Nanobody replacements against an archaeal DNA-binding protein

This site poses a problem of mixed chemistry. On a largely helical surface, leucine, isoleucine, valine and tyrosine lie among charged and amide side chains, so a binder has to cover greasy patches while accommodating their polar neighbours. The target is a double-stranded DNA-binding protein from a Thermoprotei archaeon, possibly just one domain of it. All structures and binding outcomes here come from computer prediction, and none has been measured.

Target sequence: MSEDKSLELLRKKKLLELQMKLLEKQLREKEPKISPKKILESVLTPKAKEILREARRQYPEATERVIEILANYVVEKGIKKIDGVTLYNIFLNLGLPVRIETKIVYKSRGEVKSIRELLKNKED

Starting nanobody: EVQLVESGGGLVQAGGSLGLSCSASGLIAFLLNVGWYRQAPGKQREFVARINILGIIKYADTVKGRFTISRDNAKNTVYLQMNSLKPEDTAVYYCSSLDFDLEEYWGQGTLVTVSS

In silico complex, binder last:
């Protein structure tokens, strides 16, 4: 009689432990692991994605490093949008001019330059 | 917004050494580049050295081999070590940076005087 109740309590404890482990697993799965790189992709405009694709092709190792840093920046600062002009000029100021056939306005202390002018001034 | 503060300027004899520091109010790991410019009296501001977020360094030809730029992300500081100083290195030295929004920031400057 008391042995049967002890066995029943042990089974209920094990069932509860299994239910708790299942709940913990479900809670971990319910909090998706959002990588900074996915957040970065979500804030890039279509033109920025095109520039990033070309940067990966032209500067594969450096571009992966830029993606890591930029993704963390986007998460840290809560950036909502990165357009093509901004991304192009980021690479340009790193000494990594991305070759494309588009017009981009560069903002620096009131200066406005075409892409062709920026490509010619690669030294800085 | 980023604020840059230079320190380490002073008077030094030709052939001597001096180290400059630039402290940032924000994380330097999120600045595209941080660098040094200088301006001698009556002259235009000129580039000295720059280190970008990828660790790529560039020096002006006039300082190459004598000056070394480095950064310490843990201390949020960029350094300019100046060796073999010449009187023509006399100038106000400015720290400058560019962020990911392409905004420029400048420090107040620190005076370096190299006597002959």
């Amino acid at each position: 009689m008391s042995e049967d109740k002890s066995l029943e309590l042990l089974r209920k404890k094990k069932l509860l432990e299994l239910q708790m482990k299942l709940l913990e697993k479900q809670l971990r799965e319910k909090e998706p692991k959002i990588s900074p790189k996915k957040i970065l992709e979500s804030v890039l405009t279509p033109k920025a994605k095109e520039i990033l694709r070309e940067a990966r092709r032209q500067y594969p190792e450096a571009t992966e490093r830029v993606i890591e840093i930029l993704a963390n920046y986007v998460v840290e600062k809560g950036i909502k949008k990165i357009d093509g002009v901004t991304l192009y000029n980021i690479f340009l100021n790193l000494g990594l001019p991305v070759r494309i056939e588009t017009k981009i306005v560069y903002k620096s202390r009131g200066e406005v330059k075409s892409i062709r002018e920026l490509l010619k001034n690669k030294e800085d | 917004e980023v604020q840059l503060v230079e320190s380490g300027g002073g008077l030094v004899q030709a052939g001597g050494s001096l180290g400059l520091s630039c402290s940032a109010s924000g994380l330097i790991a999120f600045l595209l580049n941080v660098g040094w410019y200088r301006q001698a009296p009556g002259k235009q501001r000129e580039f000295v050295a720059r280190i970008n977020i990828l660790g790529i360094i560039k020096y002006a030809d006039t300082v190459k081999g004598r000056f070394t730029i480095s950064r310490d992300n843990a201390k949020n500081t960029v350094y300019l070590q100046m060796n073999s100083l010449k009187p023509e290195d006399t100038a106000v030295y400015y720290c400058s940076s560019l962020d990911f929004d392409l905004e420029e920031y400048w420090g107040q400057g620190t005076l370096v005087t190299v006597s002959s």

Residues are numbered sequentially along each chain, without an antibody numbering scheme. In the starting model, the binder's CDR1 sets F30 against target N72, Y73 and E76, and L32 against target I90 and L94. In CDR2, N52 hydrogen-bonds to the backbone of target L94, I53 touches target I69 and L94, and L54 meets target R65, V66 and L94. In CDR3, F100 lies against target I69, L70, Y73 and I90, D101 hydrogen-bonds to that same tyrosine, and L98 and L102 together cover target N89, I90 and N93. Each mutant is made from, and compared with, the best design so far, initially this one.

What happens to predicted binding with L32F+I53H+Y105A is that it drops sharply. The mutant has no reliable pose from which to read contacts. Binder L32 and I53 had both rested on target L94, so a bulkier ring at one position and a polar ring at the other may disturb that hydrophobic patch. Binder Y105 had no lasting contact, though an indirect effect is possible. The starting design stays.

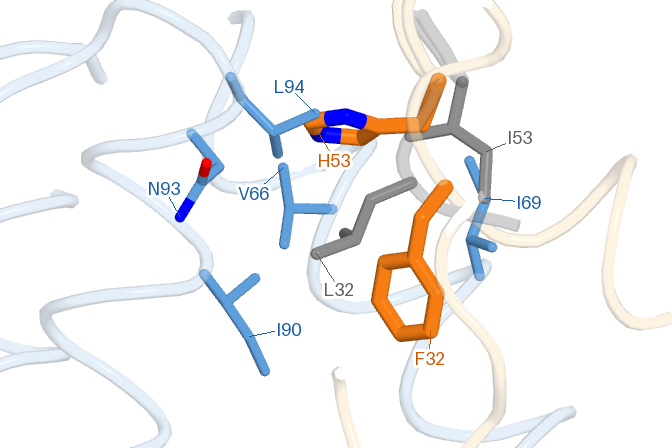
Close-up of I53H and L32F laid onto the earlier pose near target I69, I90 and L94, with old side chains gray, new ones orange and target residues blue. Here and below, any dashes link polar atoms that lie close in one sampled model; the text counts only contacts that most of the models share.

The outcome of K58N+F100L+E104G for modelled engagement of the target is essentially no change. Leucine at binder position 100 keeps target L70, Y73 and I90 but no longer reaches I69, while binder L32 picks up target N93. Positions 58 and 104 make no steady contact before or after. A smaller hydrophobe seems able to do most of the phenylalanine's work, but the mutant is not adopted.

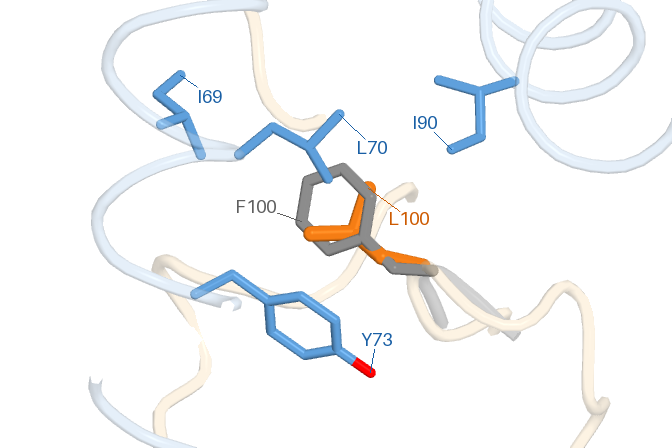
Close-up of F100L with target I69, L70, Y73 and I90.

With L54Y+K58P+F100L, the binder is predicted to hold the target far less avidly, and no trustworthy pose emerges. Since F100L was just tolerated, suspicion falls on the other two replacements. Tyrosine may be too large for the spot that binder L54 fills beside target R65, V66 and L94, and proline could distort the binder's backbone even away from the interface. None is kept.

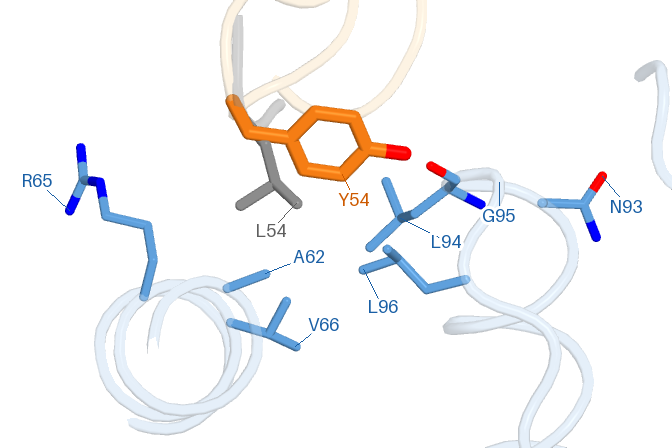
Close-up of L54Y laid onto the earlier pose near target R65, V66 and L94.

Predicted binding goes up with F30H+L32I+K58E. Binder H30 still lies against target Y73 and E76, exchanges N72 for K77, and adds a hydrogen bond to E76 that phenylalanine cannot make. A ring with polar nitrogens plausibly suits this charged edge. Binder I32 keeps target I90 and L94 and adds N93, although binder I53 loses touch with target L94. The new E58 makes no steady contact. No one replacement can take the credit, and all three pass into the best design so far.

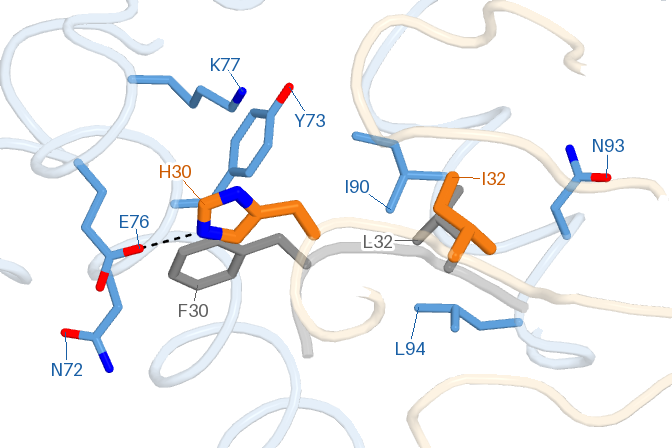
Close-up of F30H and L32I with target Y73, E76, K77, I90, N93 and L94.

The computed outcome of H30K is about even. The lysine forms a salt bridge with target E76 but gives up the histidine's packing against target Y73 and K77. Charge pairing apparently makes up for the lost ring without surpassing it, and H30 stays.

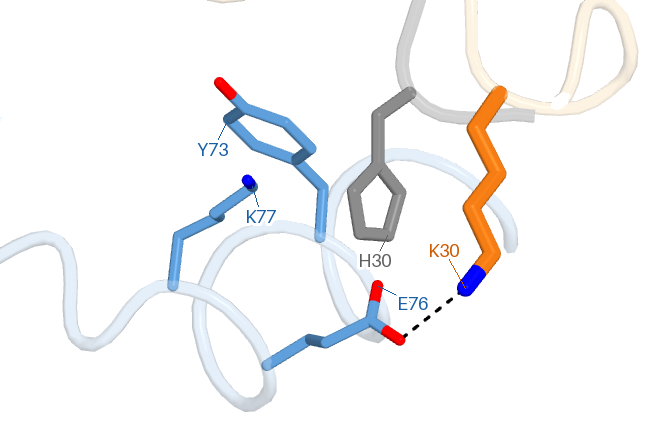
Close-up of H30K with target Y73, E76 and K77.

With I53V, the binder may well grip the target more avidly, according to the prediction. Valine touches target I69 just as isoleucine did, so the contacts do not explain the gain. Perhaps a side chain shorter by one carbon lets CDR2 settle more comfortably. V53 joins the best design so far.

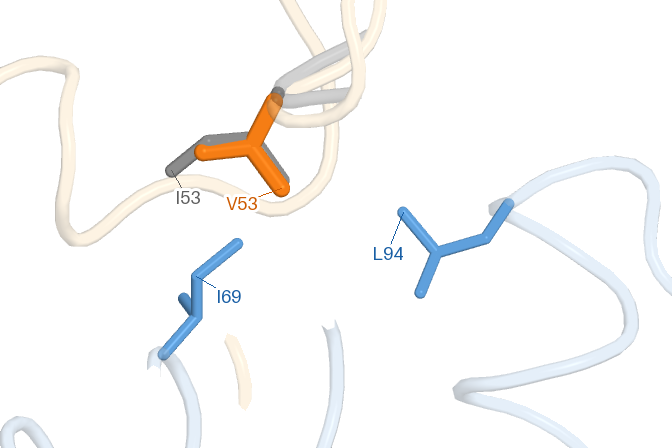
Close-up of I53V with target I69 and L94.

What happens to modelled binding with L54F+D101W is that it falls steeply. Binder F54 keeps target R65, V66 and L94 and reaches A62 and L96, but the backbone hydrogen bond that L54 was by now making to target R65 disappears. Binder W101 trades the hydrogen bond with target Y73 for packing on Y73, I79 and I82. Elsewhere, binder H30 no longer packs on target E76, nor binder L102 on target T86. The two large rings touch more of the target, yet may push the loops out of position. Both are discarded.

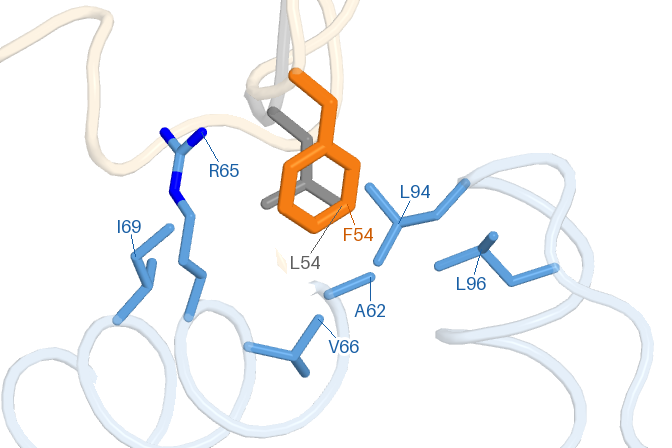
Close-up of L54F with target A62, R65, V66, L94 and L96.

The outcome of I32L+L54R for predicted engagement is a large loss, with no dependable pose. Leucine at binder position 32 merely restores the starting residue, which did support a pose, so arginine is the likelier cause. It would bring a long, positively charged side chain to the hydrophobic V66 and L94 of the target, right beside the target's own R65. The best design so far is unchanged.

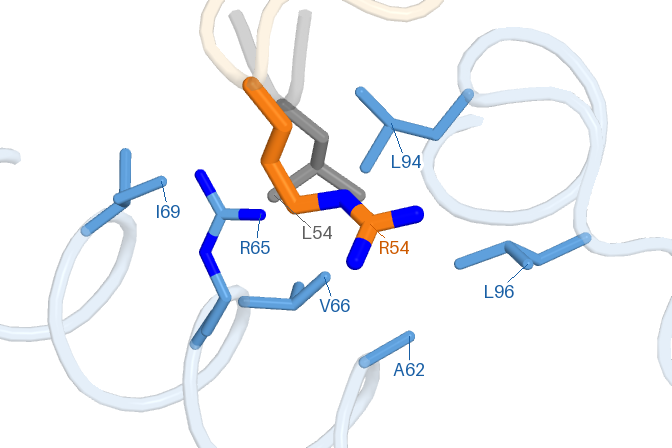
Close-up of L54R laid onto the earlier pose near target R65, V66 and L94.

With N52Q+D101M+L102H, the binder is expected to bind less avidly. The longer Q52 still touches target L94, but its hydrogen bond moves from that residue's backbone to the backbone of N93. Binder M101 packs on target Y73, I79 and T86 and loses the hydrogen bond to the tyrosine. Binder H102 keeps target T86 and N89, adds I90 and hydrogen-bonds to N93. The new contacts evidently do not pay for what is disturbed, though the cost cannot be traced to one position. The mutant is set aside.

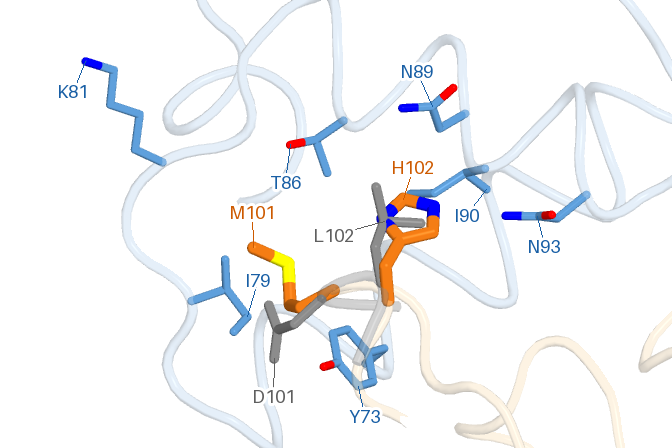
Close-up of L102H and D101M with target Y73, I79, T86, N89, I90 and N93.

Predicted binding stays about where it was with I57K. Neither side chain at this CDR2 position makes steady contact with the target, which probably explains why a charge can replace a hydrophobe so quietly. I57 is retained.

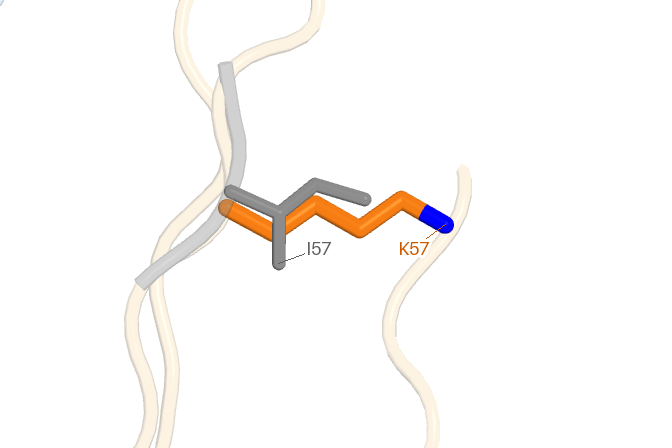
Close-up of I57K, with no target residue near enough to be drawn.

The modelled outcome of H30F+L98I+L102F is a loss. Back at binder position 30, phenylalanine returns to target N72, Y73 and E76, forfeiting the K77 contact and the hydrogen bond to E76. Binder I98 only grazes target N93, where leucine had packed, and F102 keeps target N89 while exchanging T86 for I90. The result fits a preference for a polar residue at position 30, but either CDR3 replacement could contribute. None is carried forward.

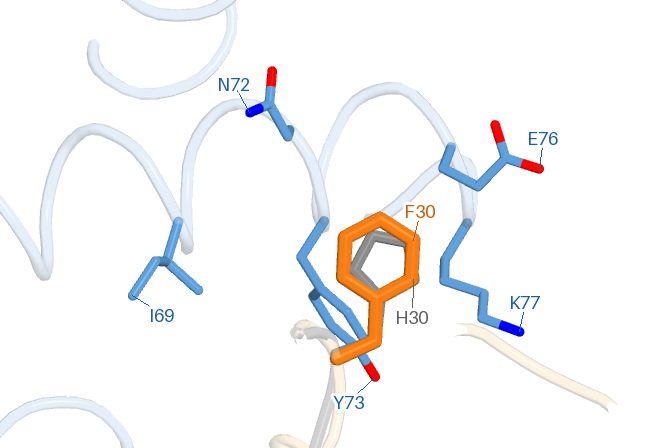
Close-up of H30F, with the old binder laid onto the new pose, near target N72, Y73, E76 and K77.

With L54Y+D101R, the binder is predicted to bind much less avidly and finds no convincing pose. Tyrosine at binder position 54 again accompanies a collapse, this time without the proline, which strengthens the case for crowding near target V66 and L94. However, arginine also replaces the aspartate that hydrogen-bonded to target Y73, so the blame may be shared. Both are dropped.

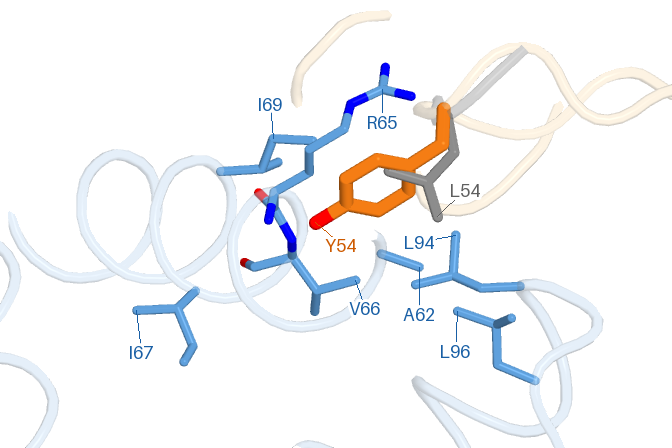
Close-up of L54Y laid onto the earlier pose near target R65, V66, I69 and L94.

What happens to computed binding with L54H+I56V is that it plunges, leaving no credible pose. Binder I56 had only brushed target L94, and valine is a modest change. More probably, a flat, polar histidine cannot reproduce the fit of binder L54 against target R65, V66 and L94. The best design so far stands.

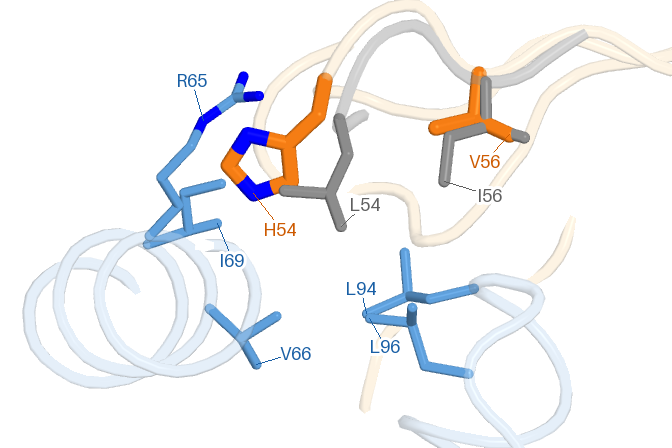
Close-up of L54H and I56V laid onto the earlier pose near target R65, V66 and L94.

The outcome of I28L+E103Q for predicted engagement is an improvement. Neither position, one in CDR1 and one in CDR3, makes steady contact with the target before or after, so the contacts offer no explanation. A change in loop shape or the removal of a negative charge might be responsible. Both replacements enter the best design so far.

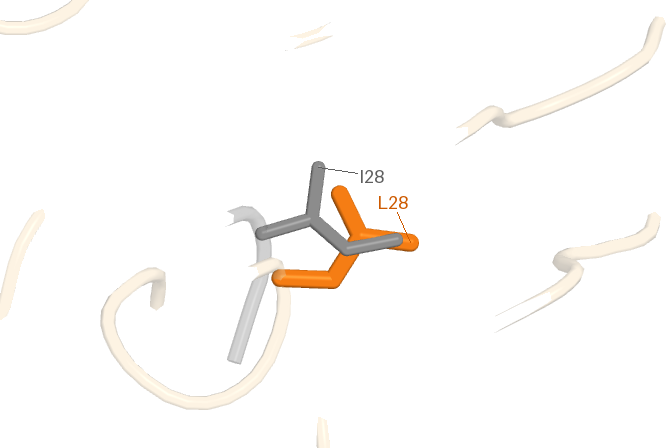
Close-up of I28L, with no target residue near enough to be drawn.

With N52T+D99I+L102Q, the binder is expected to hold the target far less avidly, and its pose cannot be established. Threonine may be too short to keep the hydrogen bond from binder N52 to the backbone of target L94. Glutamine replaces a leucine that rested on target T86 and N89, and isoleucine replaces an aspartate that scarcely met target Y73. Any of them could matter, and none is kept.

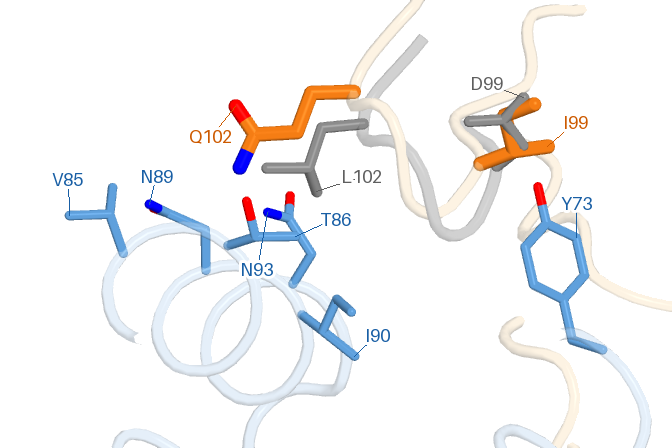
Close-up of L102Q and D99I laid onto the earlier pose near target Y73, T86, N89 and I90.

Modelled binding stays roughly put with D99G. Glycine loses the faint contact with target Y73, and the binder's nearby D101 loses both its hydrogen bond and its packing there. That this costs so little suggests the hydrogen bond is dispensable, and was not by itself the reason that mutants at position 101 fared poorly. D99 remains.

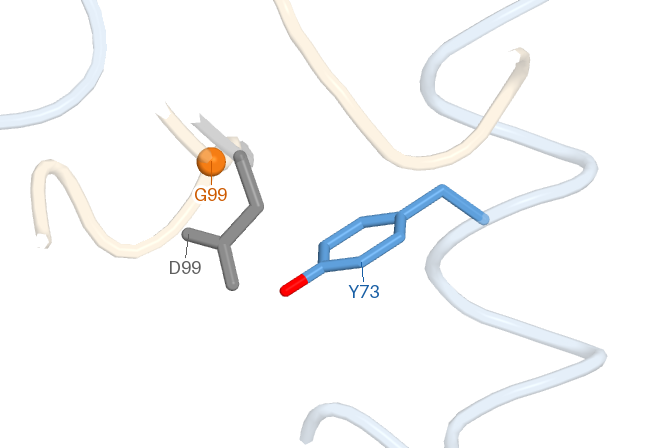
Close-up of D99G with target Y73.

The best design overall carries I28L+F30H+L32I+I53V+K58E+E103Q. It is predicted to bind far better than the starting nanobody, with a confidently modelled interface.

Final nanobody: EVQLVESGGGLVQAGGSLGLSCSASGLLAHLINVGWYRQAPGKQREFVARINVLGIIEYADTVKGRFTISRDNAKNTVYLQMNSLKPEDTAVYYCSSLDFDLQEYWGQGTLVTVSS

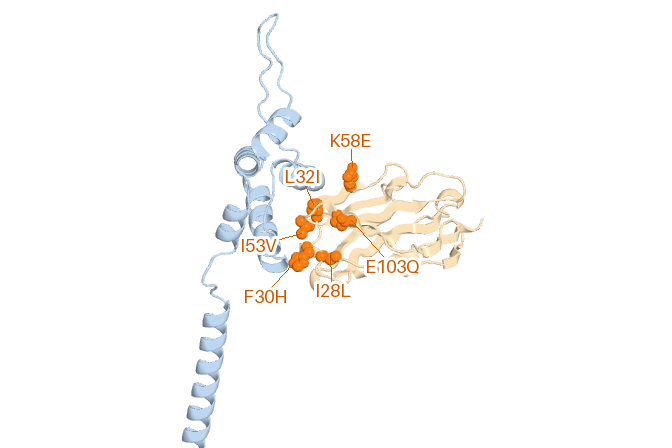
The whole final complex, with the target pale blue, the binder pale orange and the side chains that differ from the start shown as orange spheres.

The predictions favor a binder that covers the target's hydrophobic patch with well-fitting, mostly modest side chains. That means leucine at binder position 54 against target R65, V66 and L94, valine at 53 against target I69, and isoleucine at 32 against target I90, N93 and L94. Position 100 suits a hydrophobe against target L70, Y73 and I90, with phenylalanine and leucine both appearing workable. Leucines at 98 and 102 remain the best-supported cover for target T86, N89 and N93. At the polar margins, the models favor histidine or lysine at binder position 30 to pair with target E76, and asparagine at 52 to meet the backbone of target L94.

The main thing to avoid is a ring or a charge at binder position 54, since every such mutant is predicted to bind far worse, although each also carries another replacement. Large side chains at 101 deserve similar caution. Touching more of the target does not by itself improve predicted binding, whereas a small trim and replacements outside the contact surface can.